An arginine on a helix, next to an exposed β-strand edge, marked the binding site on this target, a CinA family protein from Pseudomonadota. All structures and outcomes here came from a structure prediction model, so real binding may differ.

Target: MDHLYSLAKQLGDVLADAQLTITTAESCTGGGIAYCLTDVAGSSQWFHQAFVTYSNDAKQRLVKVPDMALEQYGAVSEPVVTAMAEGAREHANADVAIAVSGVAGPSGGSEEKPVGTVWFAWAWREDETETEVCHFDGHRRQVREQTIAHALGHVLNRLQ

Starting 64-residue minibinder: MDVDEALRESGIDDNNVESINFKYDGEAATVYVQYRDKDGRLWEARFDFDEDGNLVRREIRQLQ

Computed backbone of the complex, before any changes:
Amino acid sequence: MDHLYSLAKQLGDVLADAQLTITTAESCTGGGIAYCLTDVAGSSQWFHQAFVTYSNDAKQRLVKVPDMALEQYGAVSEPVVTAMAEGAREHANADVAIAVSGVAGPSGGSEEKPVGTVWFAWAWREDETETEVCHFDGHRRQVREQTIAHALGHVLNRLQ
Amino acid sequence: MDVDEALRESGIDDNNVESINFKYDGEAATVYVQYRDKDGRLWEARFDFDEDGNLVRREIRQLQ
Repeated sequence: MDHLYSLAKQLGDVLADAQLTITTAESCTGGGIAYCLTDVAGSSQWFHQAFVTYSNDAKQRLVKVPDMALEQYGAVSEPVVTAMAEGAREHANADVAIAVSGVAGPSGGSEEKPVGTVWFAWAWREDETETEVCHFDGHRRQVREQTIAHALGHVLNRLQ
Repeated sequence: MDVDEALRESGIDDNNVESINFKYDGEAATVYVQYRDKDGRLWEARFDFDEDGNLVRREIRQLQ
């Protein structure tokens, strides 16, 4: 809690100073990134919109993830999380978008994508989308919290 | 703002929620929840929360 709040607060200060906005497209975190960001007082200055997309159909409708990417690679994949971030950024007209898609557990894992697998994408208005895959240890809540910390920390590090 | 309470009061099973779209304006928020009923029909609930986080408006419409 304190660590996530500290990250969100620091990120919010940097975003406000740079006059930048951020949006999010979350699946496995269930809106936890948005929750942490909105917990910062004044966050509506730099955080205007958030998307939680649980189903593949919702990913297509809200953030324009291509059907072929979902069919070919599955929701927990680089092409899908890239599309989620880019679609969210465009929809919200934000300067940066965070997207996360992964397997928080306790079920839903496979040999290829075990529980704890999370794909990240960071889409930027004037730069290429960055991606990363992480394999976190722990139970569902711990996977979600590590995901949130990593997602926020990357943006903060990039903007400092 | 308690979206989970709004869902419960509206009779919406959170297991059937497909997406949530949050729009923030100051401390006020508009939240769009898309969900399916037991017959597979797609619905959208719009919840308007004031700056104190109180639910002040609810509209539900069928999308599909």

The binder's first strand paired with the target's edge, making backbone hydrogen bonds from E18, I20, F22 and Y24 to target Y54, V52, A50 and H48, respectively. The arginine, target R61, met binder E18 and Q34. Every mutation was made in the binder, on the running best, which at first was the starting design.

S to Y at position 19 with I to T at position 20 scored far below the start. S19 had rested against target L62, and I20 had paired with target V52. The mutant could not be placed reliably, leaving no new contacts to interpret.

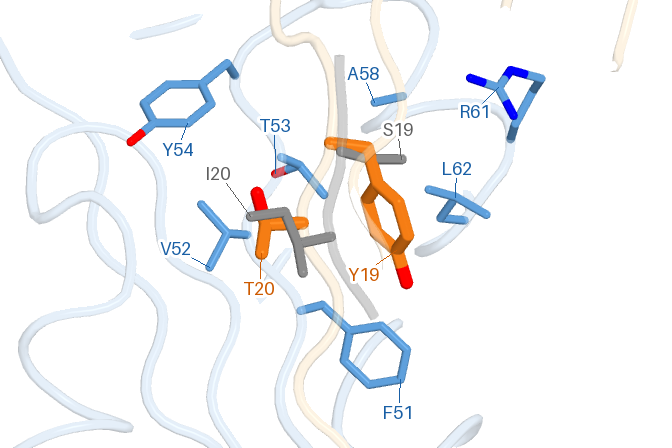
S to Y at position 19 and I to T at position 20, with old side chains gray, new ones orange, and target residues including V52 and L62 blue. These views use one predicted model apiece and draw its polar contacts as dashes; the description keeps to bonds found in a majority of the models.

S to I at position 19, alone, was predicted to bind much more weakly. No dependable binding mode emerged. Isoleucine might seem a natural partner for target L62, but its branched side chain may have been too bulky for the space serine occupied.

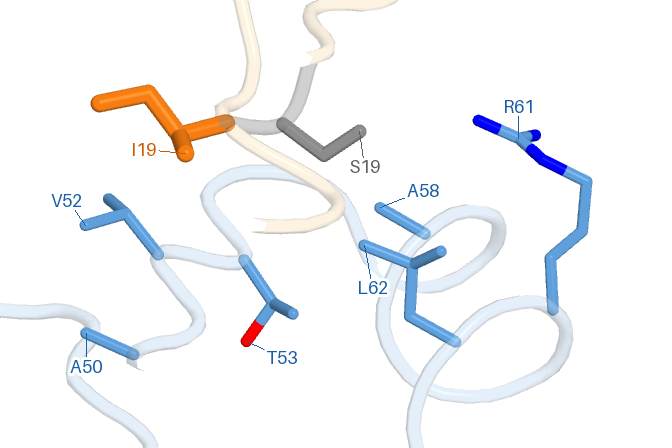
S to I at position 19, overlaid on the earlier pose near target T53, A58 and L62.

Combining S to F at position 19 with I to V at position 20 put the design far below the running best. Its placement was uncertain. Valine usually suits a strand and could in principle keep the backbone bond to target V52, so the ring beside target L62 was the likelier problem.

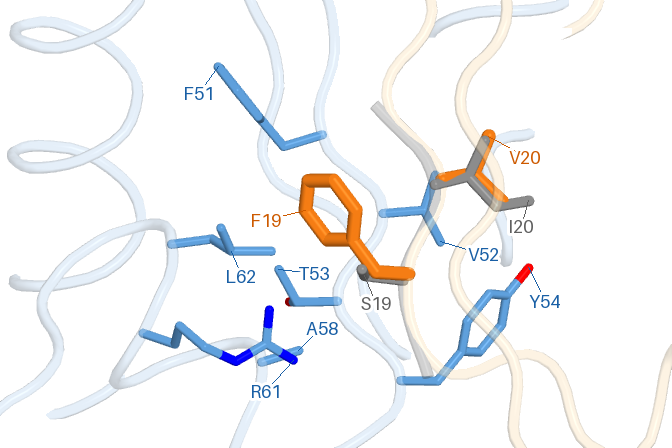
S to F at position 19 and I to V at position 20, with target V52, Y54 and L62.

A design with S to L at position 19 and L to S at position 42 scored below the running best. L19 reached target T53 and A58 as well as L62, and I20 gained contact with target Y54. However, E18 lost a backbone hydrogen bond to target S55, and position 42 gave up its light touch on target R61. The extra packing may have come at the expense of strand pairing, though the two mutations were not separated.

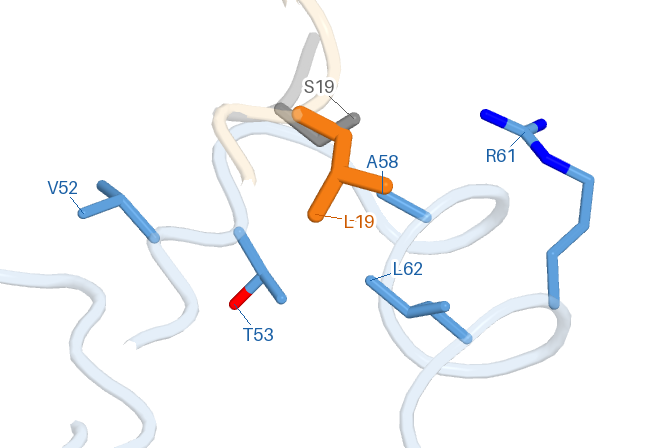
S to L at position 19 among target T53, A58 and L62.

Predicted binding was much weaker with V to I at position 3 and E to L at position 18. V3, in the first helix, had no lasting target contact, whereas E18 had formed a salt bridge with target R61 and backbone bonds with target Y54 and S55. The new complex was too uncertain to read.

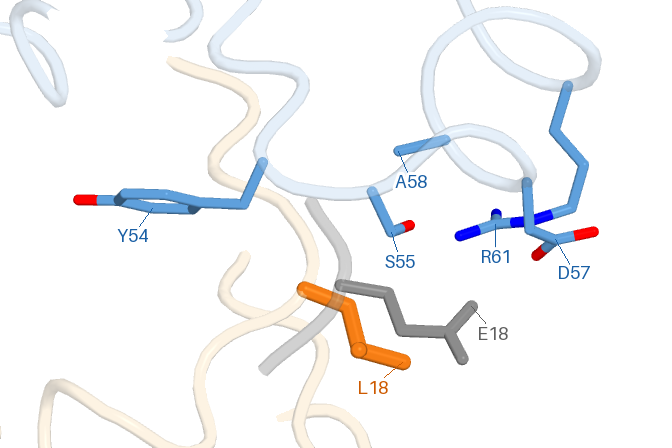
E to L at position 18 near target S55, D57 and R61.

Q to T at position 34 plus D to N at position 39 scored far below the running best, without a reliable pose. Q34, on the second strand, had hydrogen-bonded to target R61, while loop residue D39 had no steady partner. Threonine may have been too short to replace that bond.

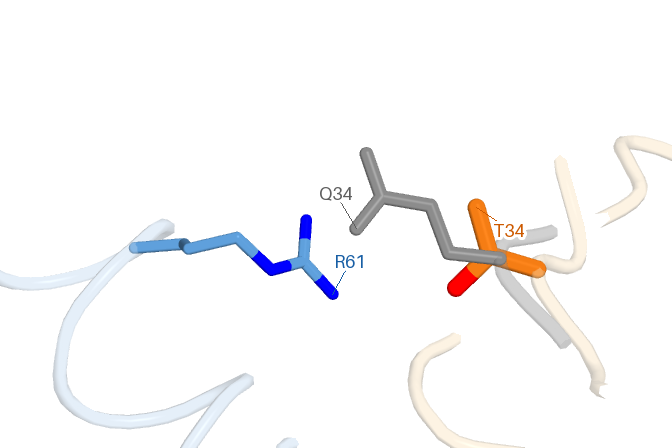
Q to T at position 34 beside target R61.

On its own, E to L at position 18 was predicted to bind far more weakly. This mutation was therefore enough to unsettle the complex. Leucine removed a negative charge close to target D57, but the salt bridge to target R61 was apparently worth much more than that relief.

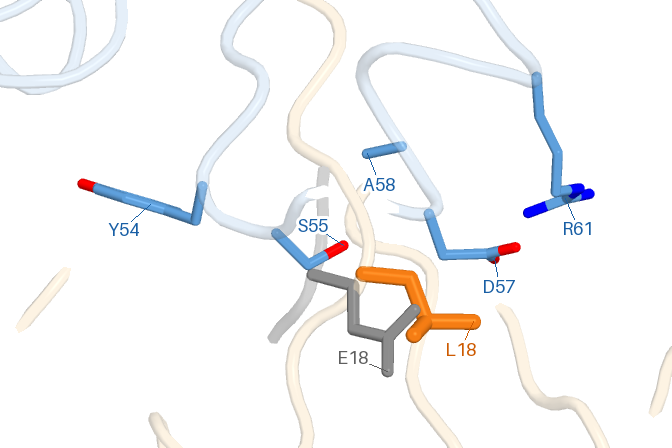
E to L at position 18 with target Y54, S55, D57 and R61.

Pairing E to L at position 18 with Q to D at position 34 also scored far below the running best. Both original residues had engaged target R61. The binder had no convincing placement, suggesting that an acid on the second strand could not stand in for E18.

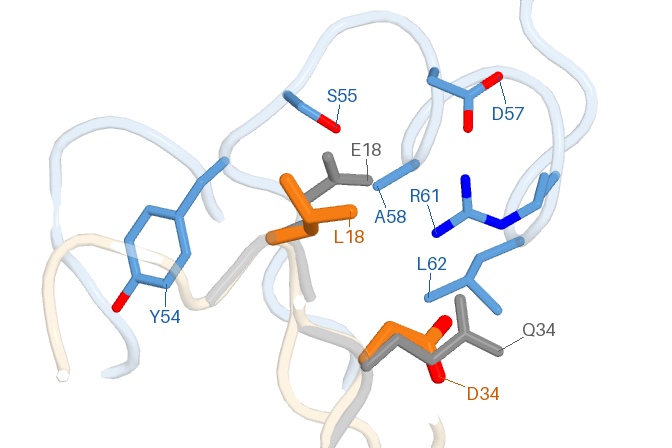
E to L at position 18 and Q to D at position 34, superimposed on the earlier pose near target D57 and R61.

With S to W at position 19 and I to F at position 20, the design was predicted to bind much more weakly. No trustworthy pose remained. Two large rings may have crowded the approach to target L62 and V52, consistent with the other designs that enlarged position 19.

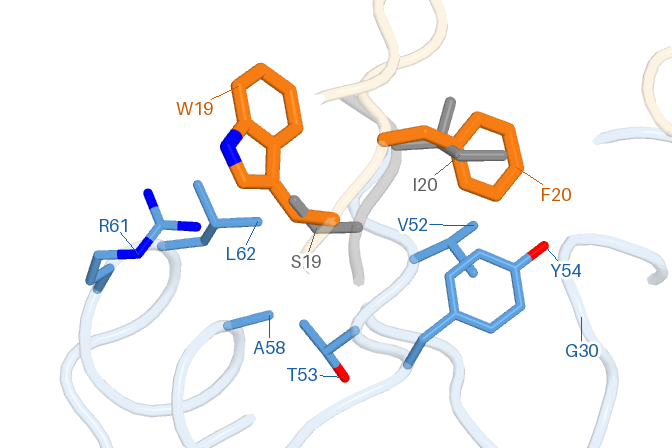
S to W at position 19 and I to F at position 20, near target V52, Y54 and L62.

Q to Y at position 34 scored far below the running best and left the binding mode unresolved. Tyrosine can form hydrogen bonds, but its rigid ring probably could not present an oxygen to target R61 as flexible glutamine had.

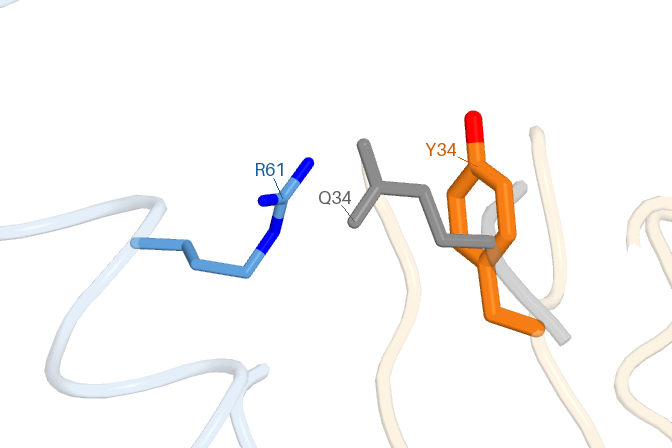
Q to Y at position 34 next to target R61.

N to L at position 21 scored far above the running best and replaced it. N21 had hydrogen-bonded to target Q49 while lying against target F51. Leucine gave up the hydrogen bond and kept the contact with the ring. A nonpolar side chain likely covered that aromatic surface better than an amide, which is costly to remove from water.

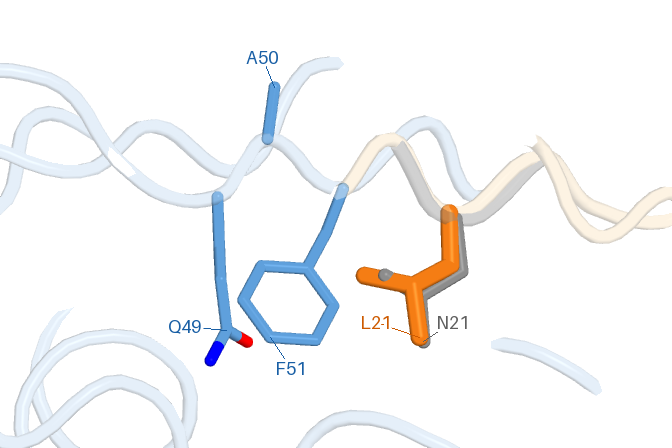
N to L at position 21 alongside target Q49, A50 and F51.

Adding F to Y at position 22 and Q to E at position 34 gave tighter predicted binding, and both were carried forward. Y22 retained phenylalanine's backbone bond and packing with target A50. E34 turned the hydrogen bond with target R61 into a salt bridge. That charge pairing was a plausible source of the gain, but neither mutation was tested alone.

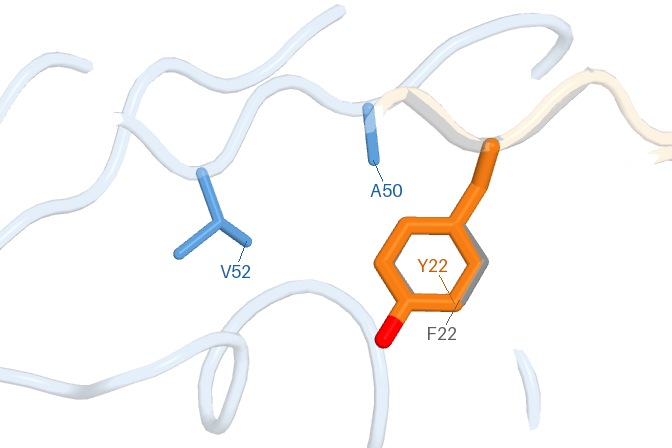
F to Y at position 22 with target A50 and V52.

Y to M at position 22 together with Y to V at position 24 scored far below the new running best. Y24 had lain against target T38, F47, H48 and A50, whereas valine packed only against target S44. Both positions kept their backbone bonds, and M22 reached target T38 and F47, but this apparently did not make up for losing the rings.

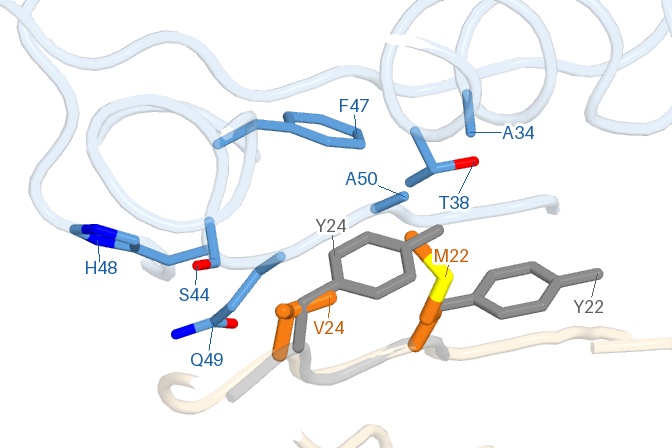
Y to M at position 22 and Y to V at position 24, amid target T38, S44, F47, H48 and A50.

The design with E to L at position 27 scored about level with the running best and was not kept. This loop residue had only grazed target G42, and leucine found no steady contact, so there seemed little to gain or lose.

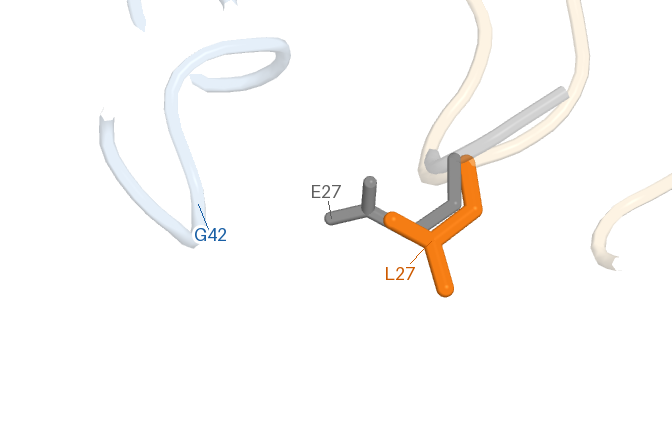
E to L at position 27 near target G42.

Y to W at position 22 was predicted to bind much more weakly. Tryptophan preserved the backbone bond and packing with target A50 and added contact with target V52. The contacts did not explain the drop, although the larger ring may have fitted awkwardly.

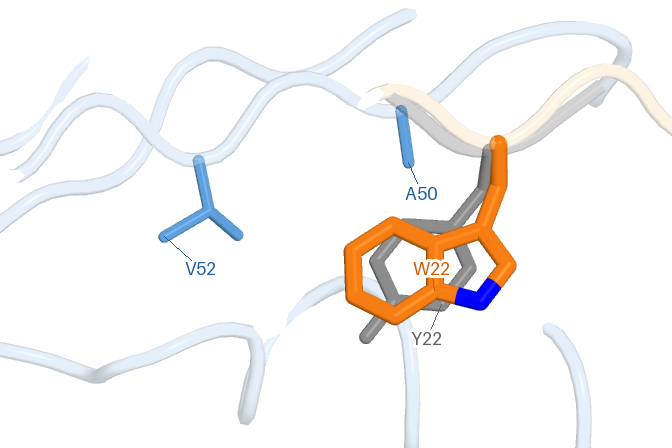
Y to W at position 22 beside target A50 and V52.

Predicted binding was essentially unchanged by E to D at position 34, so E34 stayed. Aspartate still formed the salt bridge with target R61, suggesting that, between these two acids, length mattered little.

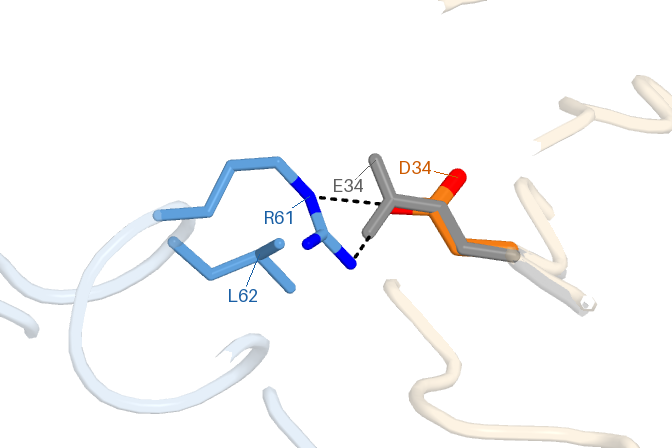
E to D at position 34 with target R61 and L62.

Y to W at position 22 combined with R to Q at position 36 scored far below the running best. W22 again touched target A50 and V52. On the second strand, R36 had formed a salt bridge with target D57 while sitting near the like charge of target R61, and glutamine engaged neither. Binder S19 also lost contact with target L62, as did binder L42 with target R61. Since tryptophan alone had caused a large drop, the effect of Q36 remained unclear.

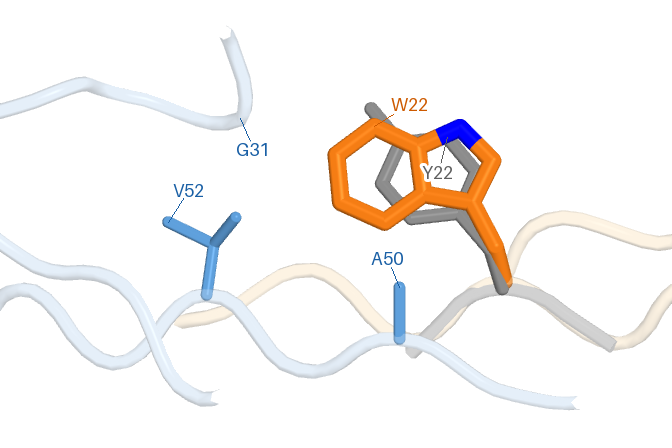
Y to W at position 22 near target G31, A50 and V52.

V to L at position 17 with D to H at position 25 scored above the running best, and both were kept. Loop residue 17 still leaned on target Y54, and residue 25 still only brushed target S44. Leucine may have covered the tyrosine better, or removing a negative charge may have helped, but the unchanged contacts could not settle it.

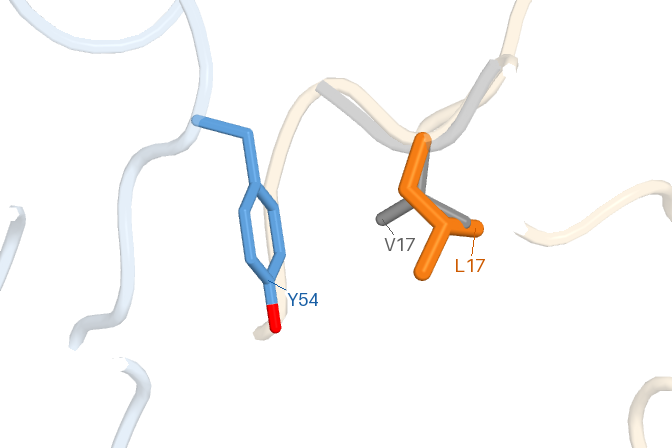
V to L at position 17 beside target Y54.

A design carrying I to L at position 20 and R to Y at position 36 was predicted to bind far more weakly than the running best. L20 kept the backbone bond to target V52 and the contact with target Y54, and added packing against that valine. Y36 merely skimmed target D57 and R61. Losing the salt bridge was a reasonable explanation, though leucine also favors strands less than isoleucine does.

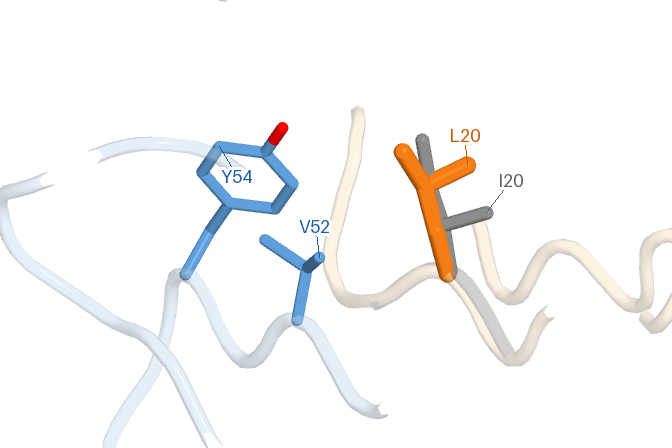
I to L at position 20 with target V52 and Y54.

The best design overall scored far above the start and had a confidently predicted interface. It carried V to L at position 17, N to L at position 21, F to Y at position 22, D to H at position 25 and Q to E at position 34.

Final sequence: MDVDEALRESGIDDNNLESILYKYHGEAATVYVEYRDKDGRLWEARFDFDEDGNLVRREIRQLQ

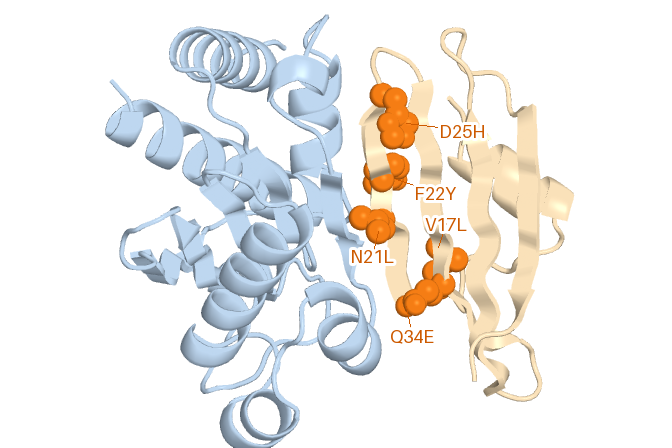
The final complex, with the target pale blue, the binder pale orange and side chains that differ from the start as orange spheres.

The predictions favored a binder strand paired with the target's edge through positions 18, 20, 22 and 24. Along it, the clearest gain came from leucine at position 21 against target F51. The preferred design also had a small serine at 19, isoleucine at 20 and tyrosines at 22 and 24, with leucine at 17 against target Y54, although L17 was only tested together with H25. At the target's helix, the predictions favored complementary charges: glutamate at 18 and either acid at 34 for target R61, and probably arginine at 36 for target D57.

They disfavored larger side chains at 19, leucine in place of the acid at 18, tryptophan at 22, tyrosine at 34, and removing the rings at 22 and 24 together. Added packing was not enough by itself, since several designs touched more of the target at a mutated position and were still predicted to bind more weakly.